Biochemist: What are we starting from, and how does it sit?

The target is an aminoglycoside phosphotransferase domain-containing protein from Agaricomycetes, possibly just one domain: MTPHQLSIIAEQLRQILAEMGQLRPKTLGSVTGGPYQNSFFPAHVLPAHAFSSYSEFVDLYRSMLLHVCTESYTEALLSHLPRNAPIRFAHADLLPRNIIVDGTKITGIIDWATAGFWPGYWEYCLMHNRDSSSPGWDQVLGLVFPGDRRQAEIDAVNHLVTIHFRDR

The starting design is a 74-residue minibinder: MADIRLLMVDFDRKSIVLSVDGVVFEIRKDGSVRPGPSKENIRDRDNRRRVTLSPEERREVDEFLNETGILQRL

Predicted starting complex, target first:
Amino acid sequence: MTPHQLSIIAEQLRQILAEMGQLRPKTLGSVTGGPYQNSFFPAHVLPAHAFSSYSEFVDLYRSMLLHVCTESYTEALLSHLPRNAPIRFAHADLLPRNIIVDGTKITGIIDWATAGFWPGYWEYCLMHNRDSSSPGWDQVLGLVFPGDRRQAEIDAVNHLVTIHFRDR
Amino acid sequence: MADIRLLMVDFDRKSIVLSVDGVVFEIRKDGSVRPGPSKENIRDRDNRRRVTLSPEERREVDEFLNETGILQRL
């Protein structure tokens, strides 16, 4: 795909993200305002409620990490997250494999299993997943998100979602 | 309460594909409801079952879609 063709894809993706970003949810959780029902959490630690604040979201992650990580590692990892973030509607798995194209037209988006109301940086960080990196995808991301990469946040969020939480 | 899961946003058909208690439906921008594809073949139009939403299920689906505004953006 040529640079021009990638720019046509990028503009469509930017518009989709802009539309999703117009929603102003009041809670972190499912799209109906309830608890997260799937996603990056193991079933036995899923919260029974939505959160009304970003600090509650971070506290959940801290408590889960402390089951499998040292306190010092946990705090080092969480220190890379923004101190505060707005609540936004996110797909949370918006990668090339889930974006259906015909030529230069985005015809659909699939696999919404992790969609919900997440911190505003969540979508951005997950779209920069190293395993999905390619010259074409990197060009699209640079056009959708101009400016310097927030690499520490990207690395932290992508690490958080790959940690295996399990019973001891 | 129904288990509603969003499966696909289809920009060609101006439709949303979702499941209600494991049964897959397509909801068009005009609000019409059609049988959906299997989860494994979400693009395969010919693999659809004939099903309908109950009035209660339709209300829950409409609330779910209204919370995100997805149909309005199609």

Structural biologist: Every structure and binding change here is computed, not measured. The binder's first strand pairs with a target strand, with backbone hydrogen bonds from Leu7, Val9 and Phe11 to the target's Asp111, Ile109 and Thr107. The binder's Phe64, Thr68 and Ile70 cover a patch formed by the target's Val31, Thr32 and Phe89.

Biochemist: The first trial swaps the binder's aspartate 12 to asparagine. The aspartate forms a salt bridge with the target's Lys105 and rests against Thr107. Is the variant worse at binding?

Structural biologist: No, it is predicted to be equivalent. Asparagine hydrogen-bonds to Lys105 and still meets Thr107, so the charge seems dispensable. The starting design remains the incumbent, our best so far.

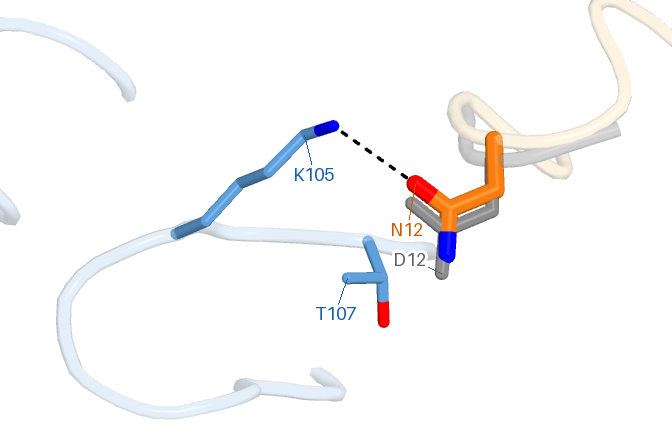
Aspartate 12 to asparagine beside the target's Lys105 and Thr107, with the old side chain gray, the new one orange and target residues blue. Here and below, any dashes link polar atoms that lie close in one sampled model; the text counts only contacts that most of the models share.

Biochemist: Next is leucine 7 to tyrosine, in the first strand, where the backbone bonds to the target's Asp111. How does it rank against the incumbent?

Structural biologist: The incumbent is predicted to bind more strongly. The variant cannot be placed reliably, so its contacts are unknown. Perhaps a bulky, rigid ring is hard to accommodate beside the paired strands.

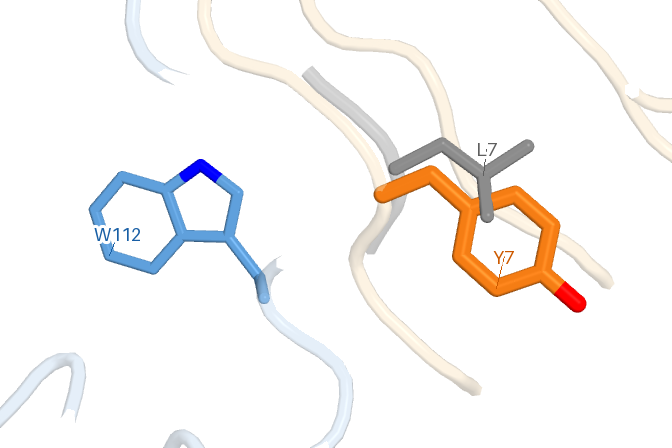
Leucine 7 to tyrosine, with the target's Trp112.

Biochemist: Its neighbor lies against the target's Trp112. Should leucine 6 to alanine go into affinity maturation?

Structural biologist: No, it seems to undermine predicted binding, and the pose becomes uncertain. A methyl group probably cannot cover the indole ring as leucine does.

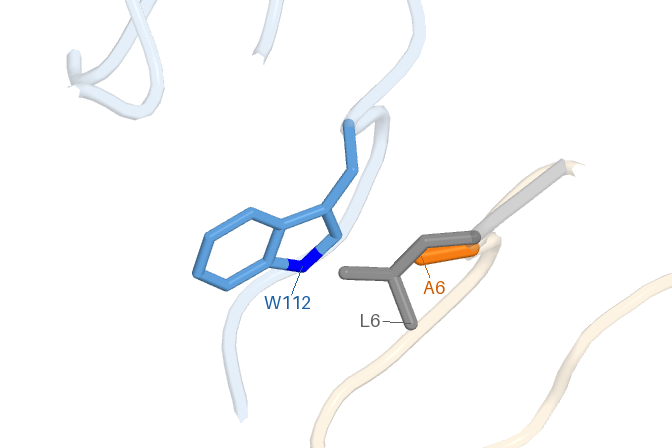
Leucine 6 to alanine, with the target's Trp112.

Biochemist: Now leucine 6 to lysine together with isoleucine 70 to phenylalanine. The old residues touch the target's Trp112 and Phe89, respectively. Is this variant worse?

Structural biologist: Yes, far worse in the prediction, with no dependable placement. Lysine brings charge to a hydrophobic contact, and phenylalanine may crowd its loop, but their effects cannot be separated.

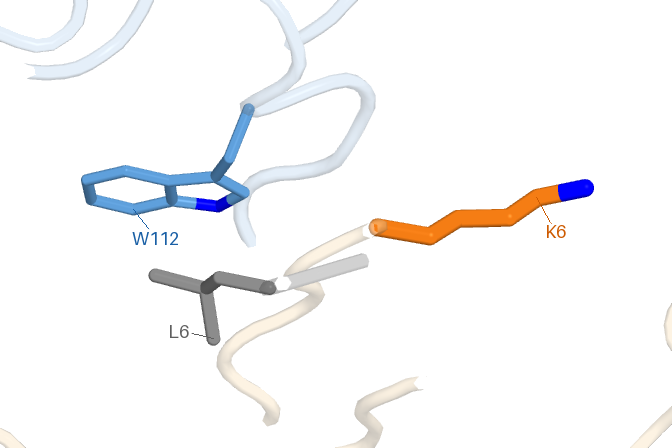
Leucine 6 to lysine near the target's Trp112, with the variant laid onto the earlier pose.

Biochemist: Take leucine 7 to methionine, again at the backbone bond to the target's Asp111. Which binds more strongly, variant or incumbent?

Structural biologist: Neither; they look equivalent in the model, and the incumbent stays. The backbone bond survives, though the binder's Thr68 loses touch with the target's Phe89. A flexible chain apparently fits where tyrosine's ring may not.

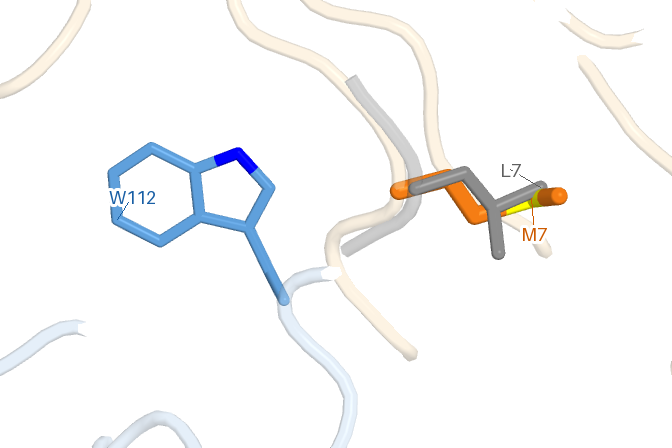
Leucine 7 to methionine, with the target's Trp112.

Biochemist: Phenylalanine 11 to alanine comes with aspartate 12 to isoleucine. In that loop, the ring nestles among the target's Ile16 and Ile106 through Ile109, while the aspartate pairs with Lys105. Should they go forward?

Structural biologist: No, together they are expected to weaken binding, and the binder's position is unclear. Losing the ring plausibly empties a hydrophobic pocket, but Lys105 also loses a polar partner, so neither swap alone takes the blame.

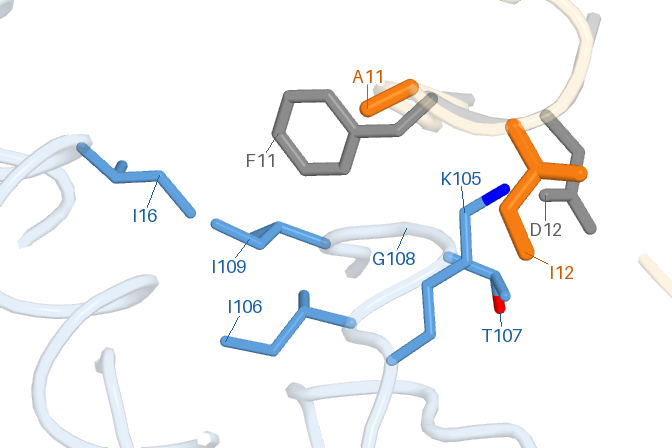
Phenylalanine 11 to alanine and aspartate 12 to isoleucine, laid onto the earlier pose, with the target's Ile16 and Lys105 through Ile109.

Biochemist: The binder's Arg43 sits in a loop without a consistent target contact. Is arginine 43 to isoleucine worse at binding?

Structural biologist: Yes, it is predicted to be far worse, and no trustworthy pose emerges. The incumbent's contacts do not explain that. The loop may need a long, polar side chain there.

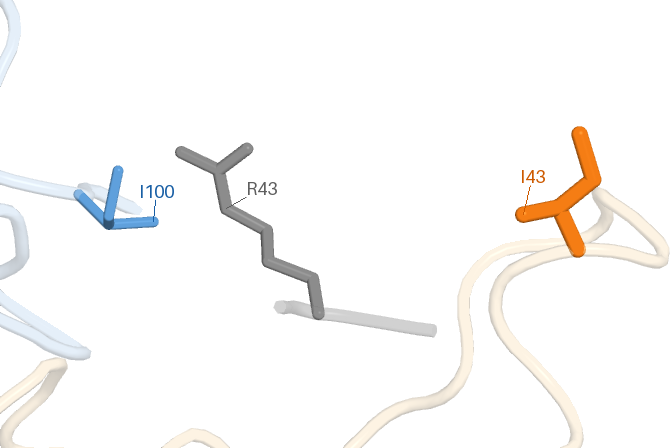
Arginine 43 to isoleucine near the target's Ile100, with the variant laid onto the earlier pose.

Biochemist: In the first strand, Val9 bonds to the backbone of the target's Ile109 and leans on Trp112. How does valine 9 to lysine rank?

Structural biologist: The incumbent is far stronger by prediction, and the variant has no convincing placement. Valine suits both a strand and greasy surroundings, whereas lysine would probably bury an unpaired charge.

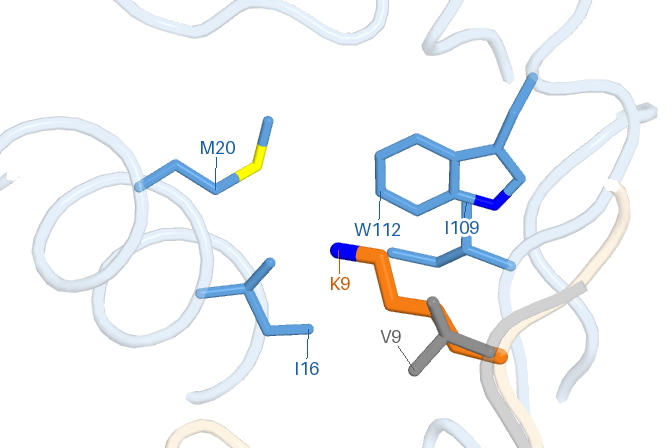
Valine 9 to lysine, laid onto the earlier pose, with the target's Ile16, Met20, Ile109 and Trp112.

Biochemist: The binder's own Ile16, in its second strand, has no regular contact with the target. Should isoleucine 16 to valine go into maturation?

Structural biologist: Yes, it seems to boost predicted binding, and this variant becomes the incumbent. Valine has no regular target contact either, so the interface offers no explanation. Removing a methyl group might ease packing within the binder.

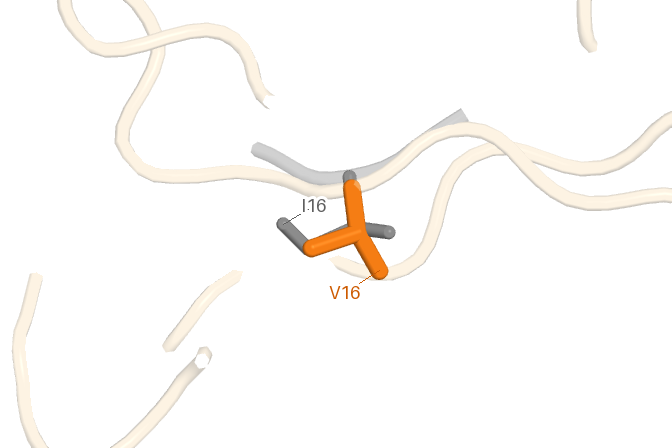
Isoleucine 16 to valine in the binder, with no target residue close enough to draw.

Biochemist: Now isoleucine 42 to leucine, at a loop residue that only grazes the target's Ile110. Is it worse than the new incumbent?

Structural biologist: No, it is computed to be equivalent, so the incumbent stands. Leucine makes no lasting target contact, and the binder's Arg73 loses a hydrogen bond to the target's Gln22. Neither change appears to matter much.

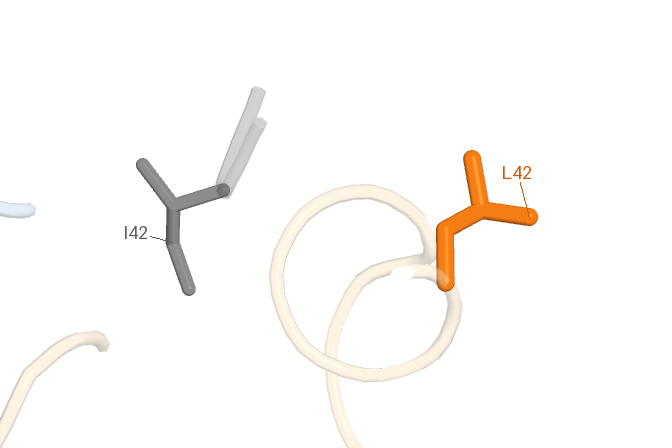
Isoleucine 42 to leucine, with the old binder laid onto the new pose and no target residue close enough to draw.

Biochemist: Met8, in the binder's first strand, lies across the target's Ile110. Rank methionine 8 to valine against the incumbent.

Structural biologist: The incumbent is expected to bind far more strongly, and the variant's pose is unreliable. A short, branched side chain may fail to match methionine's fit against Ile110.

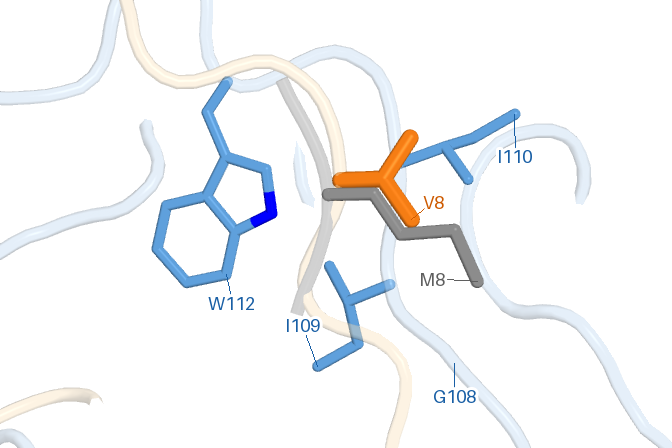
Methionine 8 to valine, with the target's Gly108, Ile109, Ile110 and Trp112.

Biochemist: Should methionine 8 to phenylalanine, at that same contact with Ile110, be taken forward?

Structural biologist: No, predicted binding falls sharply, again without a credible pose. With both smaller and bulkier hydrophobic residues losing, I infer that the site favors methionine's slender, flexible shape.

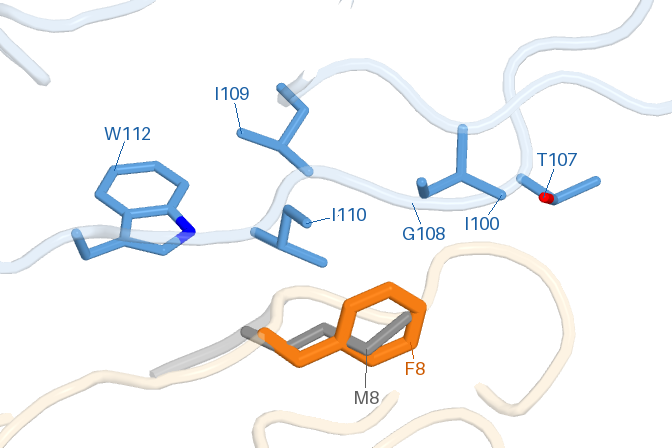
Methionine 8 to phenylalanine, with the target's Ile100, Thr107 through Ile110, and Trp112.

Biochemist: In the incumbent, Arg73 sits in the terminal loop, salt-bridging the target's Glu19 and hydrogen-bonding to Gln22. Is arginine 73 to leucine worse?

Structural biologist: No, it is predicted to be far better and becomes the incumbent. Leucine settles against Glu19 and Met20 on the target's helix. The binder's Ile70 now reaches the target's Trp112, and Gln72 reaches Leu23, while Glu67 leaves the target's Val31 and Thr68 leaves Phe89. Nonpolar contact of the right reach seems worth more here than polar bonds that compete with water.

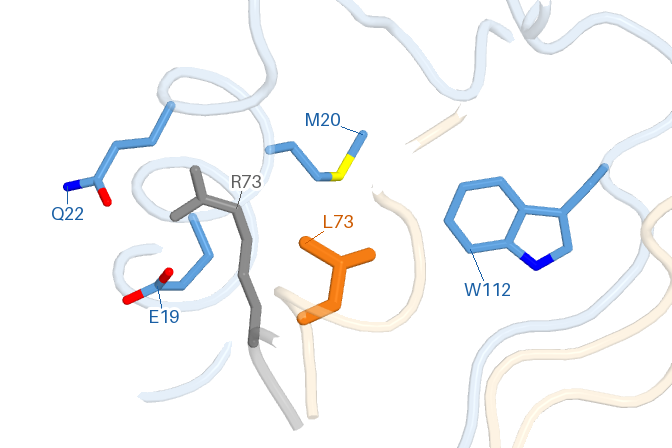
Arginine 73 to leucine, with the target's Glu19, Met20, Gln22 and Trp112.

Biochemist: Then leucine 73 to valine, where leucine touches the target's Glu19 and Met20. Which is stronger?

Structural biologist: The incumbent, according to the prediction. Valine keeps Glu19 but misses Met20, and the binder's Ile42 and Gln72 lose the target's Ile110 and Leu23, respectively. Valine is probably too short.

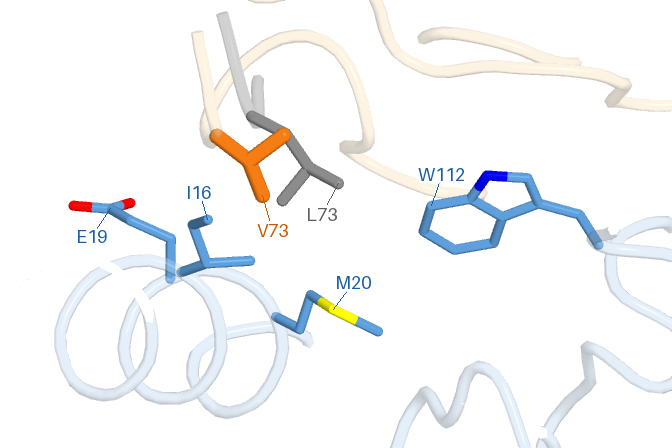
Leucine 73 to valine, with the target's Ile16, Glu19, Met20 and Trp112.

Biochemist: Proline 35 to lysine comes with threonine 68 to serine. The proline, in the binder's fourth strand, has no persistent target contact, and the threonine, in its helix, touches the target's Val31. Should the pair advance?

Structural biologist: Yes, predicted binding improves greatly, making this the incumbent. Lys35 has no persistent target contact, Ser68 keeps Val31, and the binder's Glu67 gains the target's Thr32. Lysine restores a backbone amide hydrogen that may steady the strand, and serine may let the helix sit closer, but neither swap is tested alone.

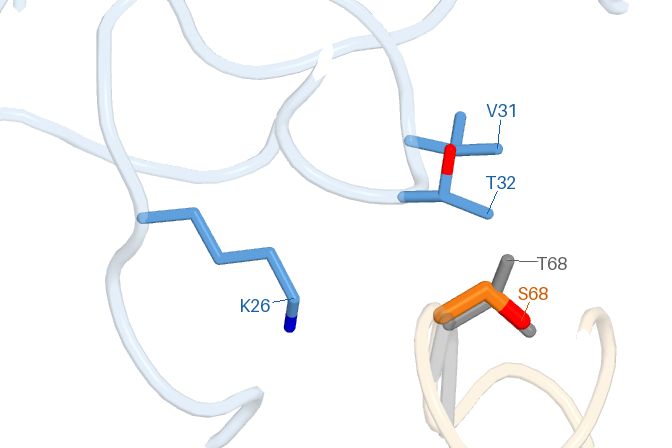
Threonine 68 to serine, with the target's Lys26, Val31 and Thr32.

Biochemist: Asp3, in the binder's opening loop, has no settled partner on the target. Is aspartate 3 to tyrosine worse?

Structural biologist: No, the two are modelled as equivalent, and the incumbent is kept. Tyrosine just brushes the target's Gln37, probably too lightly to matter.

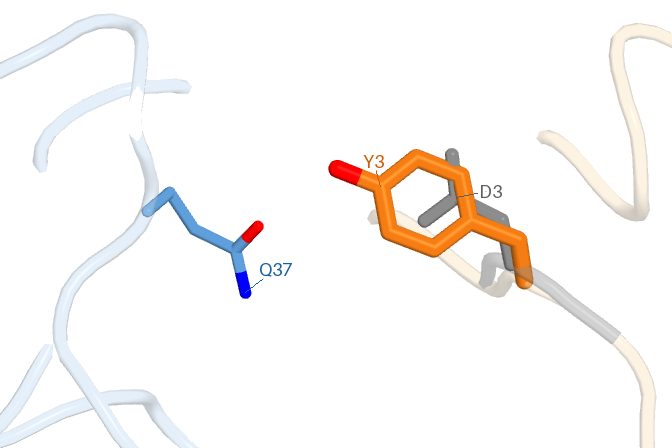
Aspartate 3 to tyrosine, with the target's Gln37.

Biochemist: How does leucine 7 to alanine rank, at the backbone bond to the target's Asp111?

Structural biologist: Neither is stronger in the prediction, so the incumbent stays. Alanine preserves the bond, suggesting this position contributes mainly through its backbone.

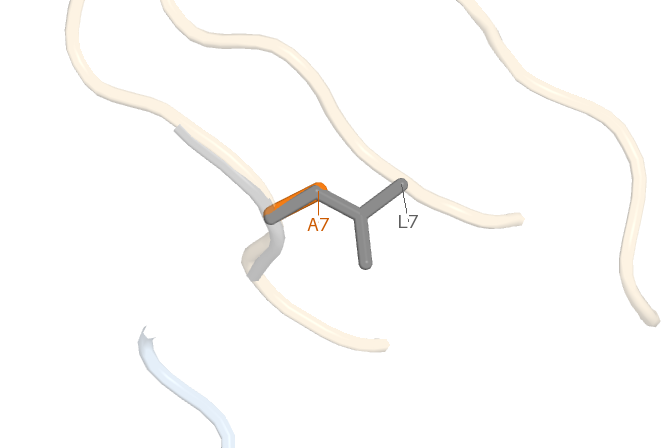
Leucine 7 to alanine, with no target residue close enough to draw.

Biochemist: Which design is best overall?

Structural biologist: The one carrying isoleucine 16 to valine, proline 35 to lysine, threonine 68 to serine and arginine 73 to leucine: MADIRLLMVDFDRKSVVLSVDGVVFEIRKDGSVRKGPSKENIRDRDNRRRVTLSPEERREVDEFLNESGILQLL

It is predicted to bind far better than the start, with a confidently modelled interface. Here the binder's Arg43 hydrogen-bonds to the backbone of the target's Arg97 and touches Ile100, which may explain its earlier sensitivity.

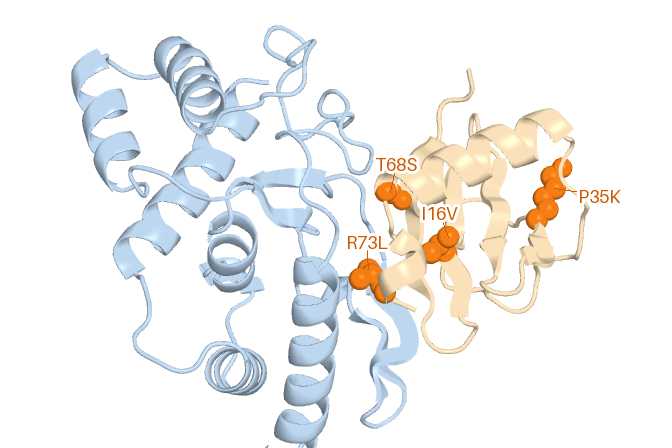
The whole final complex, with the target pale blue, the binder pale orange and the side chains that differ from the start as orange spheres.

Biochemist: So what does this target want from a binder?

Structural biologist: The predictions favor a strand paired with the target's Thr107 to Asp111, with the binder's Leu6 and Val9 against Trp112 and a flexible Met8 over Ile110. They favor keeping Arg43 and probably Phe11 in its pocket, with aspartate or asparagine at 12 facing the target's Lys105. At 73 they prefer leucine, long enough to reach the target's Met20, while the binder's Phe64, Ser68 and Ile70 cover the patch around the target's Val31 and Phe89. Away from the interface they favor Val16, and Lys35 in combination with Ser68. They argue against alanine at 6, tyrosine at 7, valine or phenylalanine at 8, lysine at 9, isoleucine at 43 and shortening leucine 73.